Side-chain swaps in a nanobody against a Sphingomonas XRE family regulator

The nanobody covered a largely hydrophobic, helical surface of an XRE family transcriptional regulator from Sphingomonas, with charged residues at its rim and the C-terminal tail alongside. All structures and binding effects described here were computed, and none is an experimental finding.

Target sequence: MPNEGARRLAWWLCEQPRDAMKRLASTLRIEPTTIERWISGDIEPGAEVSYAVSLFTQHAVVTSDWRSPPESGWFDRPAPRTYRKAA

Starting nanobody, numbered sequentially: QVQLQESGGGLVQAGGSLRLSCAASGRTDSIKISGWFRQAPGKEREFVAAILLRFGLTYDADSVKGRFAISRDNAKNTVYLQMNSLKPEDTAVYYCAAQLGLKSMPRPESYDYWGQGTQVTVSS

A model of the two together, with the target as the first chain:
Amino acid sequence: MPNEGARRLAWWLCEQPRDAMKRLASTLRIEPTTIERWISGDIEPGAEVSYAVSLFTQHAVVTSDWRSPPESGWFDRPAPRTYRKAA
Amino acid sequence: QVQLQESGGGLVQAGGSLRLSCAASGRTDSIKISGWFRQAPGKEREFVAAILLRFGLTYDADSVKGRFAISRDNAKNTVYLQMNSLKPEDTAVYYCAAQLGLKSMPRPESYDYWGQGTQVTVSS
Repeated sequence: MPNEGARRLAWWLCEQPRDAMKRLASTLRIEPTTIERWISGDIEPGAEVSYAVSLFTQHAVVTSDWRSPPESGWFDRPAPRTYRKAA
Repeated sequence: QVQLQESGGGLVQAGGSLRLSCAASGRTDSIKISGWFRQAPGKEREFVAAILLRFGLTYDADSVKGRFAISRDNAKNTVYLQMNSLKPEDTAVYYCAAQLGLKSMPRPESYDYWGQGTQVTVSS
């Protein structure tokens, strides 16, 4: 389990319409397999791309999540954020 | 080393529309985020909208969501604010701002360069 960003993005994608992966990849001009590699921990998104992911997911995934250890196990749904949203 | 110039402000009736422009010059390839703020007399400066220029992803303040839209034309180094369904409470000086970093969009402290402002007045 790589980091909190991977956990939250995986859960966010599972809760979105089925085209969410395709829409994110298209917006960032990357292949969907790159997103799979973020989730597996093979690679990490860079600073500007992780910022874009935060905007795209409406801050369900934030930039600091990619540098944070997972808050819980892979199969635990992320707790809602209690902190007021910031961009 | 970055200069920002707003235009398109003016007087408009409630319910009307205006489009603001912010032309950037200088080292414009260094700008990562552009935004709009506004300040009404006697009030603090308020975030309106911002855009991550590379990907065209936007973030709008709740008070303008659905009525205002930020956009950009990277070839012209210009950012726009389309303002629809204008209300008297939208009356303010509107400021264009730019940051070279990837900091918080709604915080004025995140922005490195500011325009001089353009007045928008919405009459009832």

The binder's CDR2 lay over target Thr27, Leu28, Glu48, Tyr51, Ala52 and Leu55, while CDR3 reached from Ala47 and Tyr51 to the tail. Each mutant was compared with the template, the best design up to that point. Swapped residues always belong to the binder.

The first mutant changed Leu57 to Phe, replacing a CDR2 side chain that rested on target Thr27, Ala52 and Leu55. It ranked far worse, and no reliable binding pose emerged. A rigid aromatic ring may have been too bulky for the space that leucine filled.

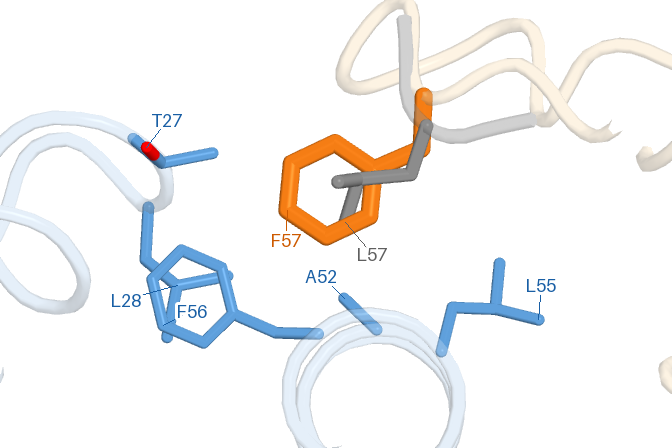
Leu57 to Phe near target Thr27, Ala52 and Leu55, with the old side chain gray, the new one orange and target residues blue. Each close-up shows one of several predicted models, with close polar atoms joined by dashes; the discussion ignores those that don't recur across predictions.

The next mutant combined Phe55 to Tyr with Ser104 to Thr. Phe55 had touched target Leu28, Glu48 and Ala52, and Ser104 had hydrogen-bonded to the backbone of target Ala87. The pair was predicted to stabilize the complex and entered the template. Tyr55 kept the ring's contacts, Thr104 lay against Ala87 without the hydrogen bond, and Leu57 reached target Phe56. Slightly fuller packing may have helped, but neither swap was tested alone.

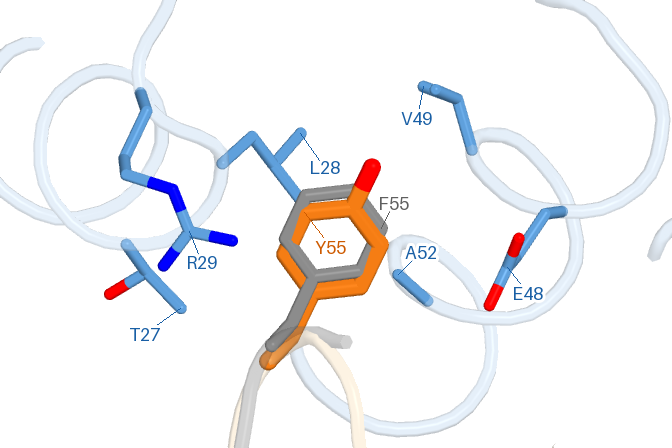
Phe55 to Tyr beside target Leu28, Glu48 and Ala52.

Met105 to Leu, Pro106 to Val and Arg107 to Lys were made together in CDR3. Met105 had covered target Tyr51 and Leu55, Pro106 had no stable partner in this template, and Arg107 had touched target Ala87. Affinity was expected to fall sharply. The binder could not be placed with confidence, perhaps because the loop lost both methionine's reach and proline's rigidity.

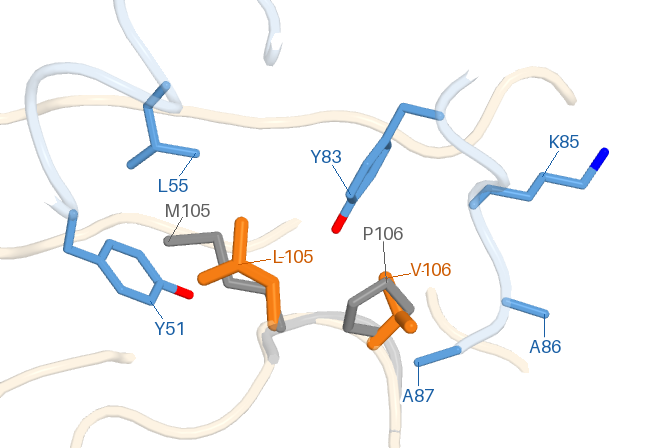
Met105 to Leu and Pro106 to Val, overlaid on the template's pose near target Tyr51, Leu55 and the tail.

Thr58, which only grazed target Leu55, was then changed to Pro. This mutant ranked better and became the template. Pro58 made no lasting contact, and Leu57 no longer reached target Phe56, so the contacts did not explain the gain. Proline restricts the backbone and may have held CDR2 in a favorable shape.

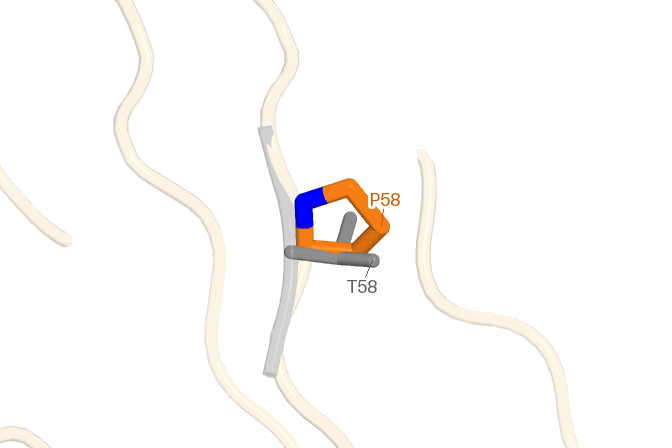
Thr58 to Pro, with no target residue near enough to be drawn.

Lys103 to Asp reversed the charge of a residue that shared a backbone hydrogen bond with target Tyr51. The swap was predicted to destabilize the complex severely. Asp103 left the target, and the bond passed to Leu102. Binder Ile33 lost Tyr51, binder Tyr59 moved from target His59 to Leu55, and binder Arg54 lost its salt bridge to Glu48 while nearing the like-charged Arg29. In this loop context, the swap appeared to unsettle the wider interface.

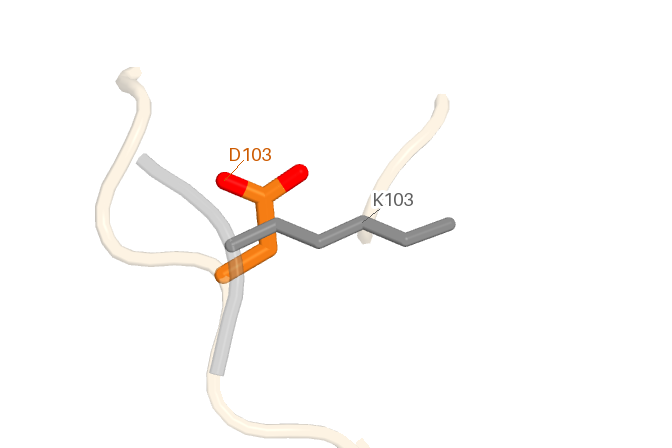
Lys103 to Asp, with no target residue within drawing range.

Another mutant paired Met105 to Pro with Arg107 to Lys. The methionine had lain on target Tyr51 and Leu55, and the arginine, by this stage, on Ala86. It ranked far below the template and gave no dependable pose. Proline probably could not cover the same hydrophobic surface, although both mutants altered at 105 also carried Lys107, leaving the cause open.

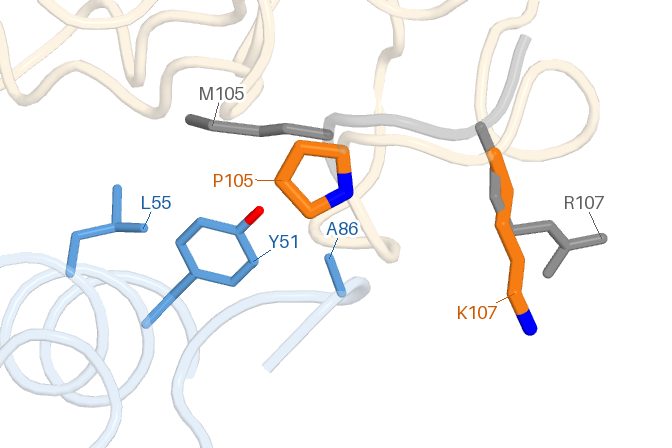
Met105 to Pro and Arg107 to Lys near target Tyr51, Leu55 and Ala86.

Pro106 to Ser altered a residue with no consistent target contact. A large loss of affinity was predicted. Ser106 also found no partner, and the binder shifted on the target. The effect was presumably indirect, with proline supporting the shape of this version of CDR3.

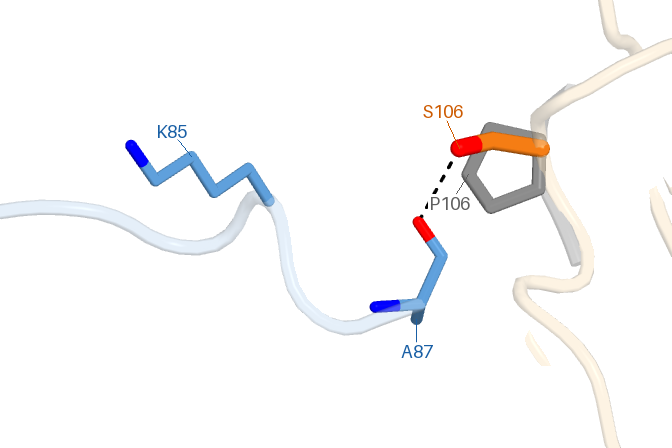
Pro106 to Ser near target Lys85 and Ala87.

Lys32 to Tyr, Arg54 to Tyr and Leu57 to Ile followed. In the template, Lys32 of CDR1 and Arg54 of CDR2 both formed salt bridges with target Glu48, while Leu57 sat on Thr27, Ala52 and Leu55. The combination ranked much worse, and its pose was uncertain. Removing the positive charges around Glu48 was a plausible cause, though isoleucine's different branching may also have fitted poorly.

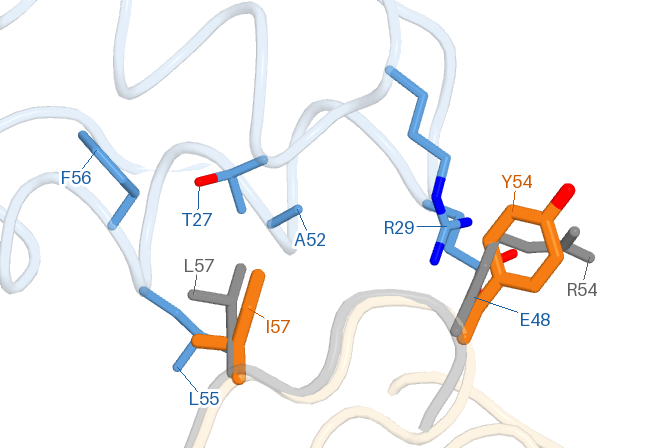
Leu57 to Ile and Arg54 to Tyr, overlaid on the template's pose near target Thr27, Glu48, Ala52 and Leu55.

The next mutant carried Leu52 to Tyr, Arg54 to Thr and Lys103 to Trp. Leu52 had contacted target Tyr51, Ala52 and Leu55, Arg54 had paired with Glu48, and Lys103 had made the backbone bond to Tyr51. These swaps were predicted to destabilize the complex greatly, and no trustworthy pose was found. Threonine could not form the salt bridge, and the large rings may have crowded the interface.

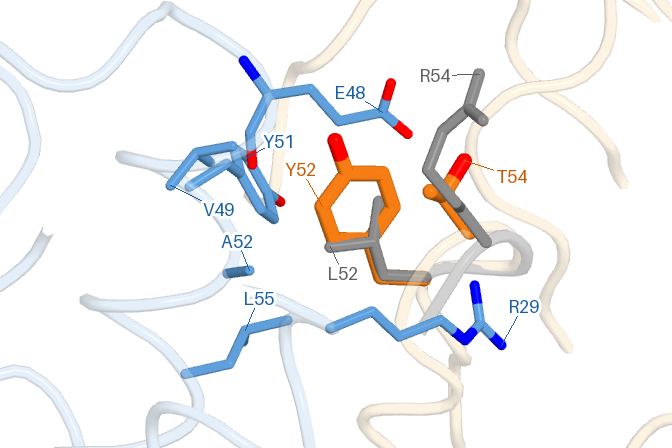
Leu52 to Tyr and Arg54 to Thr, overlaid on the template's pose near target Glu48, Tyr51, Ala52 and Leu55.

Tyr55 to Val was combined with Lys103 to Asp and Thr104 to Asn. The original residues had met target Leu28 and Ala52, Tyr51, and Ala86, respectively. Expected affinity dropped steeply, with no well-defined pose. Valine offered much less surface than a ring, but Asp103 alone had been very costly in this template and could have accounted for the result.

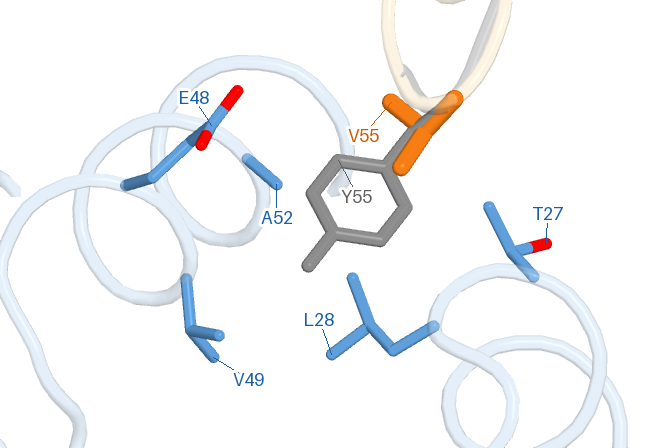
Tyr55 to Val, overlaid on the template's pose near target Leu28, Glu48 and Ala52.

Leu52 to Val shortened the side chain lying across target Tyr51, Ala52 and Leu55. The mutant ranked far worse. Val52 reached only Tyr51, and the losses spread: Lys32 parted from Glu48, Leu57 from Leu55, and Tyr59 from target His59. Leucine's length seemed to seat CDR2 against the helix and so position its neighbors.

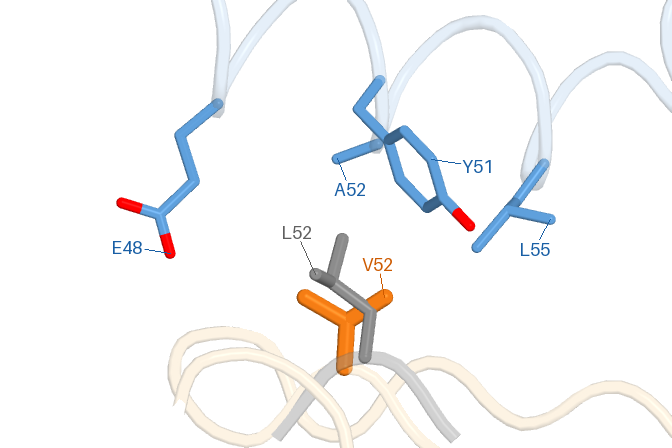
Leu52 to Val facing target Tyr51, Ala52 and Leu55.

Thr104 to Ser and Pro106 to Thr were tested as a pair. Thr104 had leaned on target Ala86, whereas Pro106 had no regular contact. Strong destabilization was predicted, and the pose could not be established. Since the starting design had been posed with Ser104, the loss of proline from this loop was the likelier cause.

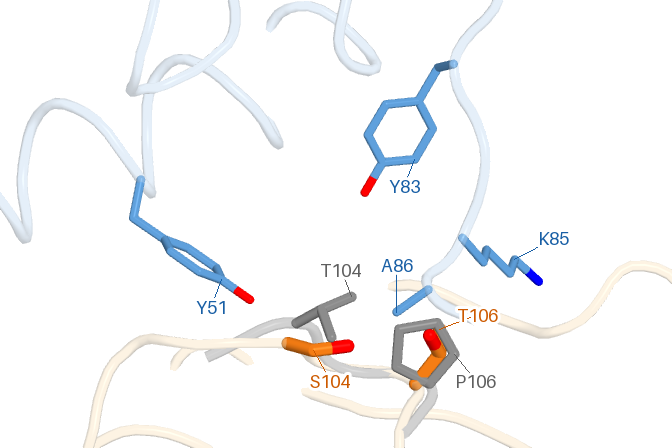
Thr104 to Ser and Pro106 to Thr, overlaid on the template's pose near target Tyr83, Lys85 and Ala86.

A further mutant combined Leu52 to Phe, Pro106 to Ala and Arg107 to Leu. Leu52 had spanned target Tyr51, Ala52 and Leu55, Pro106 had stayed clear of the target, and Arg107 had touched Ala86. The set was expected to reduce affinity. Phe52 kept leucine's contacts and added Glu48, against which Arg54 stopped packing. Ala106 brushed Lys85, and Leu107 retained Ala86. The ring may have crowded Arg54, although the CDR3 swaps could equally have been responsible.

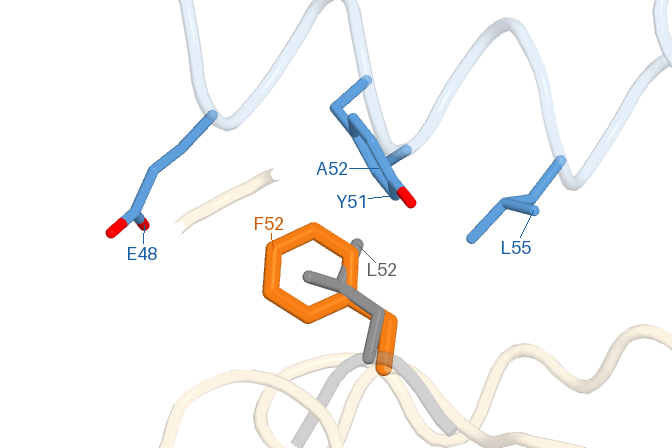
Leu52 to Phe facing target Glu48, Tyr51, Ala52 and Leu55.

Gly101 to Asn, Lys103 to Asp and Pro106 to Ser were introduced together. Of the old residues, only Lys103 had a persistent contact, its backbone bond with target Tyr51. This mutant was predicted to stabilize the complex, and all three swaps joined the template. Asp103 kept the bond, Ser106 lightly touched Lys85, Asn101 made no stable contact, and binder Tyr59 gained target Tyr83. Asp103 and Ser106 had each ranked far worse alone, so their effects depended on context. Replacing a flexible glycine may have steadied a loop shape that accommodated them, but Asn101 was never isolated.

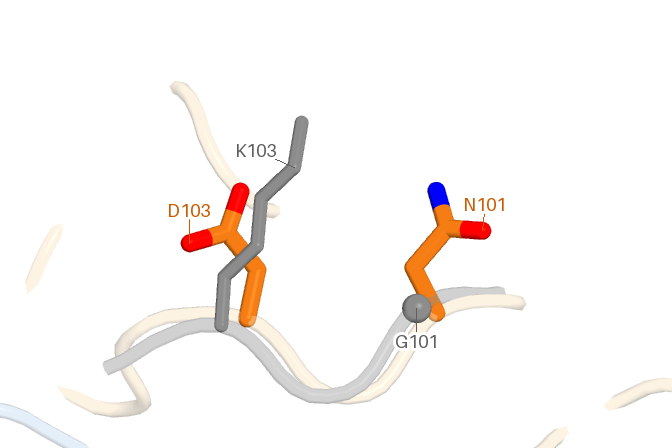
Lys103 to Asp and Gly101 to Asn, with no target residue close enough to appear.

Leu57 to Lys was paired with Pro58 to Met. Leu57 had rested on target Thr27, Ala52 and Leu55, while Pro58 had no fixed partner. The ranking fell a long way. The binder adopted a different pose, in which Lys57 touched target Ala10 and Ile39 and hydrogen-bonded to the Ile39 backbone, and Met58 remained unengaged. A charge was probably unsuited to the original hydrophobic patch, and the favorable proline was also gone.

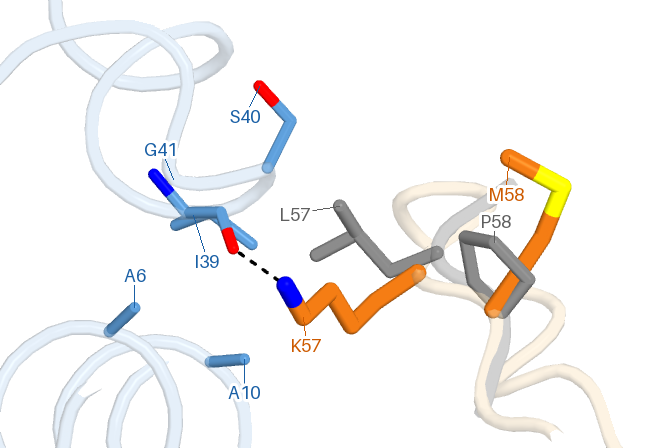
Leu57 to Lys and Pro58 to Met, with the template overlaid on the mutant's pose near target Ala10 and Ile39.

Leu102 to Ile moved the branch point of a CDR3 side chain that touched target Ala47, Glu48 and Tyr51. Affinity was predicted to decline. Ile102 kept Glu48 and Tyr51 but missed Ala47, while Ile33 lost Tyr51 and Tyr59 lost Tyr83. Shape appeared to matter here even with size and hydrophobicity unchanged.

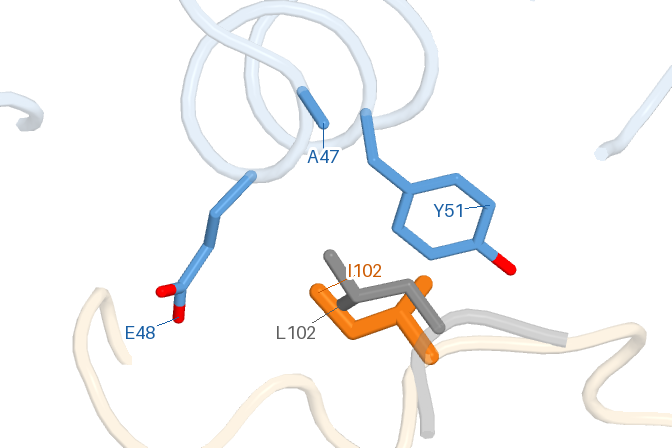
Leu102 to Ile beside target Ala47, Glu48 and Tyr51.

The best design overall carried Phe55 to Tyr, Thr58 to Pro, Gly101 to Asn, Lys103 to Asp, Ser104 to Thr and Pro106 to Ser. It ranked far better than the starting nanobody, and its interface was modelled with confidence.

Final sequence: QVQLQESGGGLVQAGGSLRLSCAASGRTDSIKISGWFRQAPGKEREFVAAILLRYGLPYDADSVKGRFAISRDNAKNTVYLQMNSLKPEDTAVYYCAAQLNLDTMSRPESYDYWGQGTQVTVSS

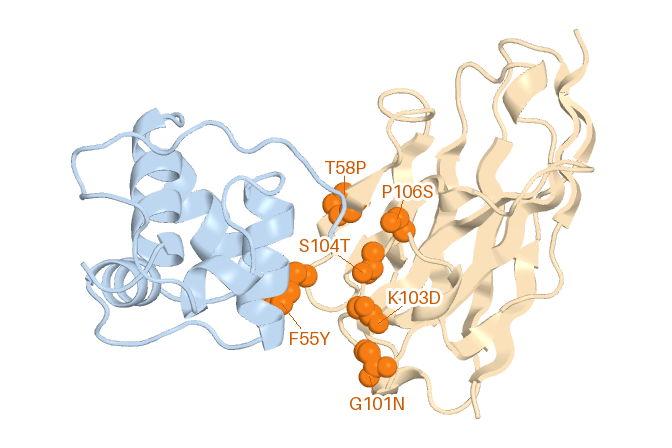
The whole final complex, with the target pale blue, the binder pale orange and side chains that differ from the start as orange spheres.

The predictions favored a closely fitted hydrophobic cover over target Tyr51, Ala52 and Leu55, supplied by binder Ile33, Leu52, Leu57, Leu102 and Met105, with an aromatic ring at 55 against target Leu28. Around this core, the favored design had positive side chains at 32 and 54 paired with target Glu48, and a backbone bond from 103 to Tyr51. Binder Tyr59 and Thr104 held the tail by packing and hydrogen bonding with Tyr83 and Ala86, respectively.

The predictions argued against changing the size, branching or charge of the leucines at 52, 57 and 102 and, less directly, against shortening Met105 or removing the partners of Glu48. Away from the contact surface, they favored proline at 58, and supported Asp103 and Ser106 only as a set with Asn101.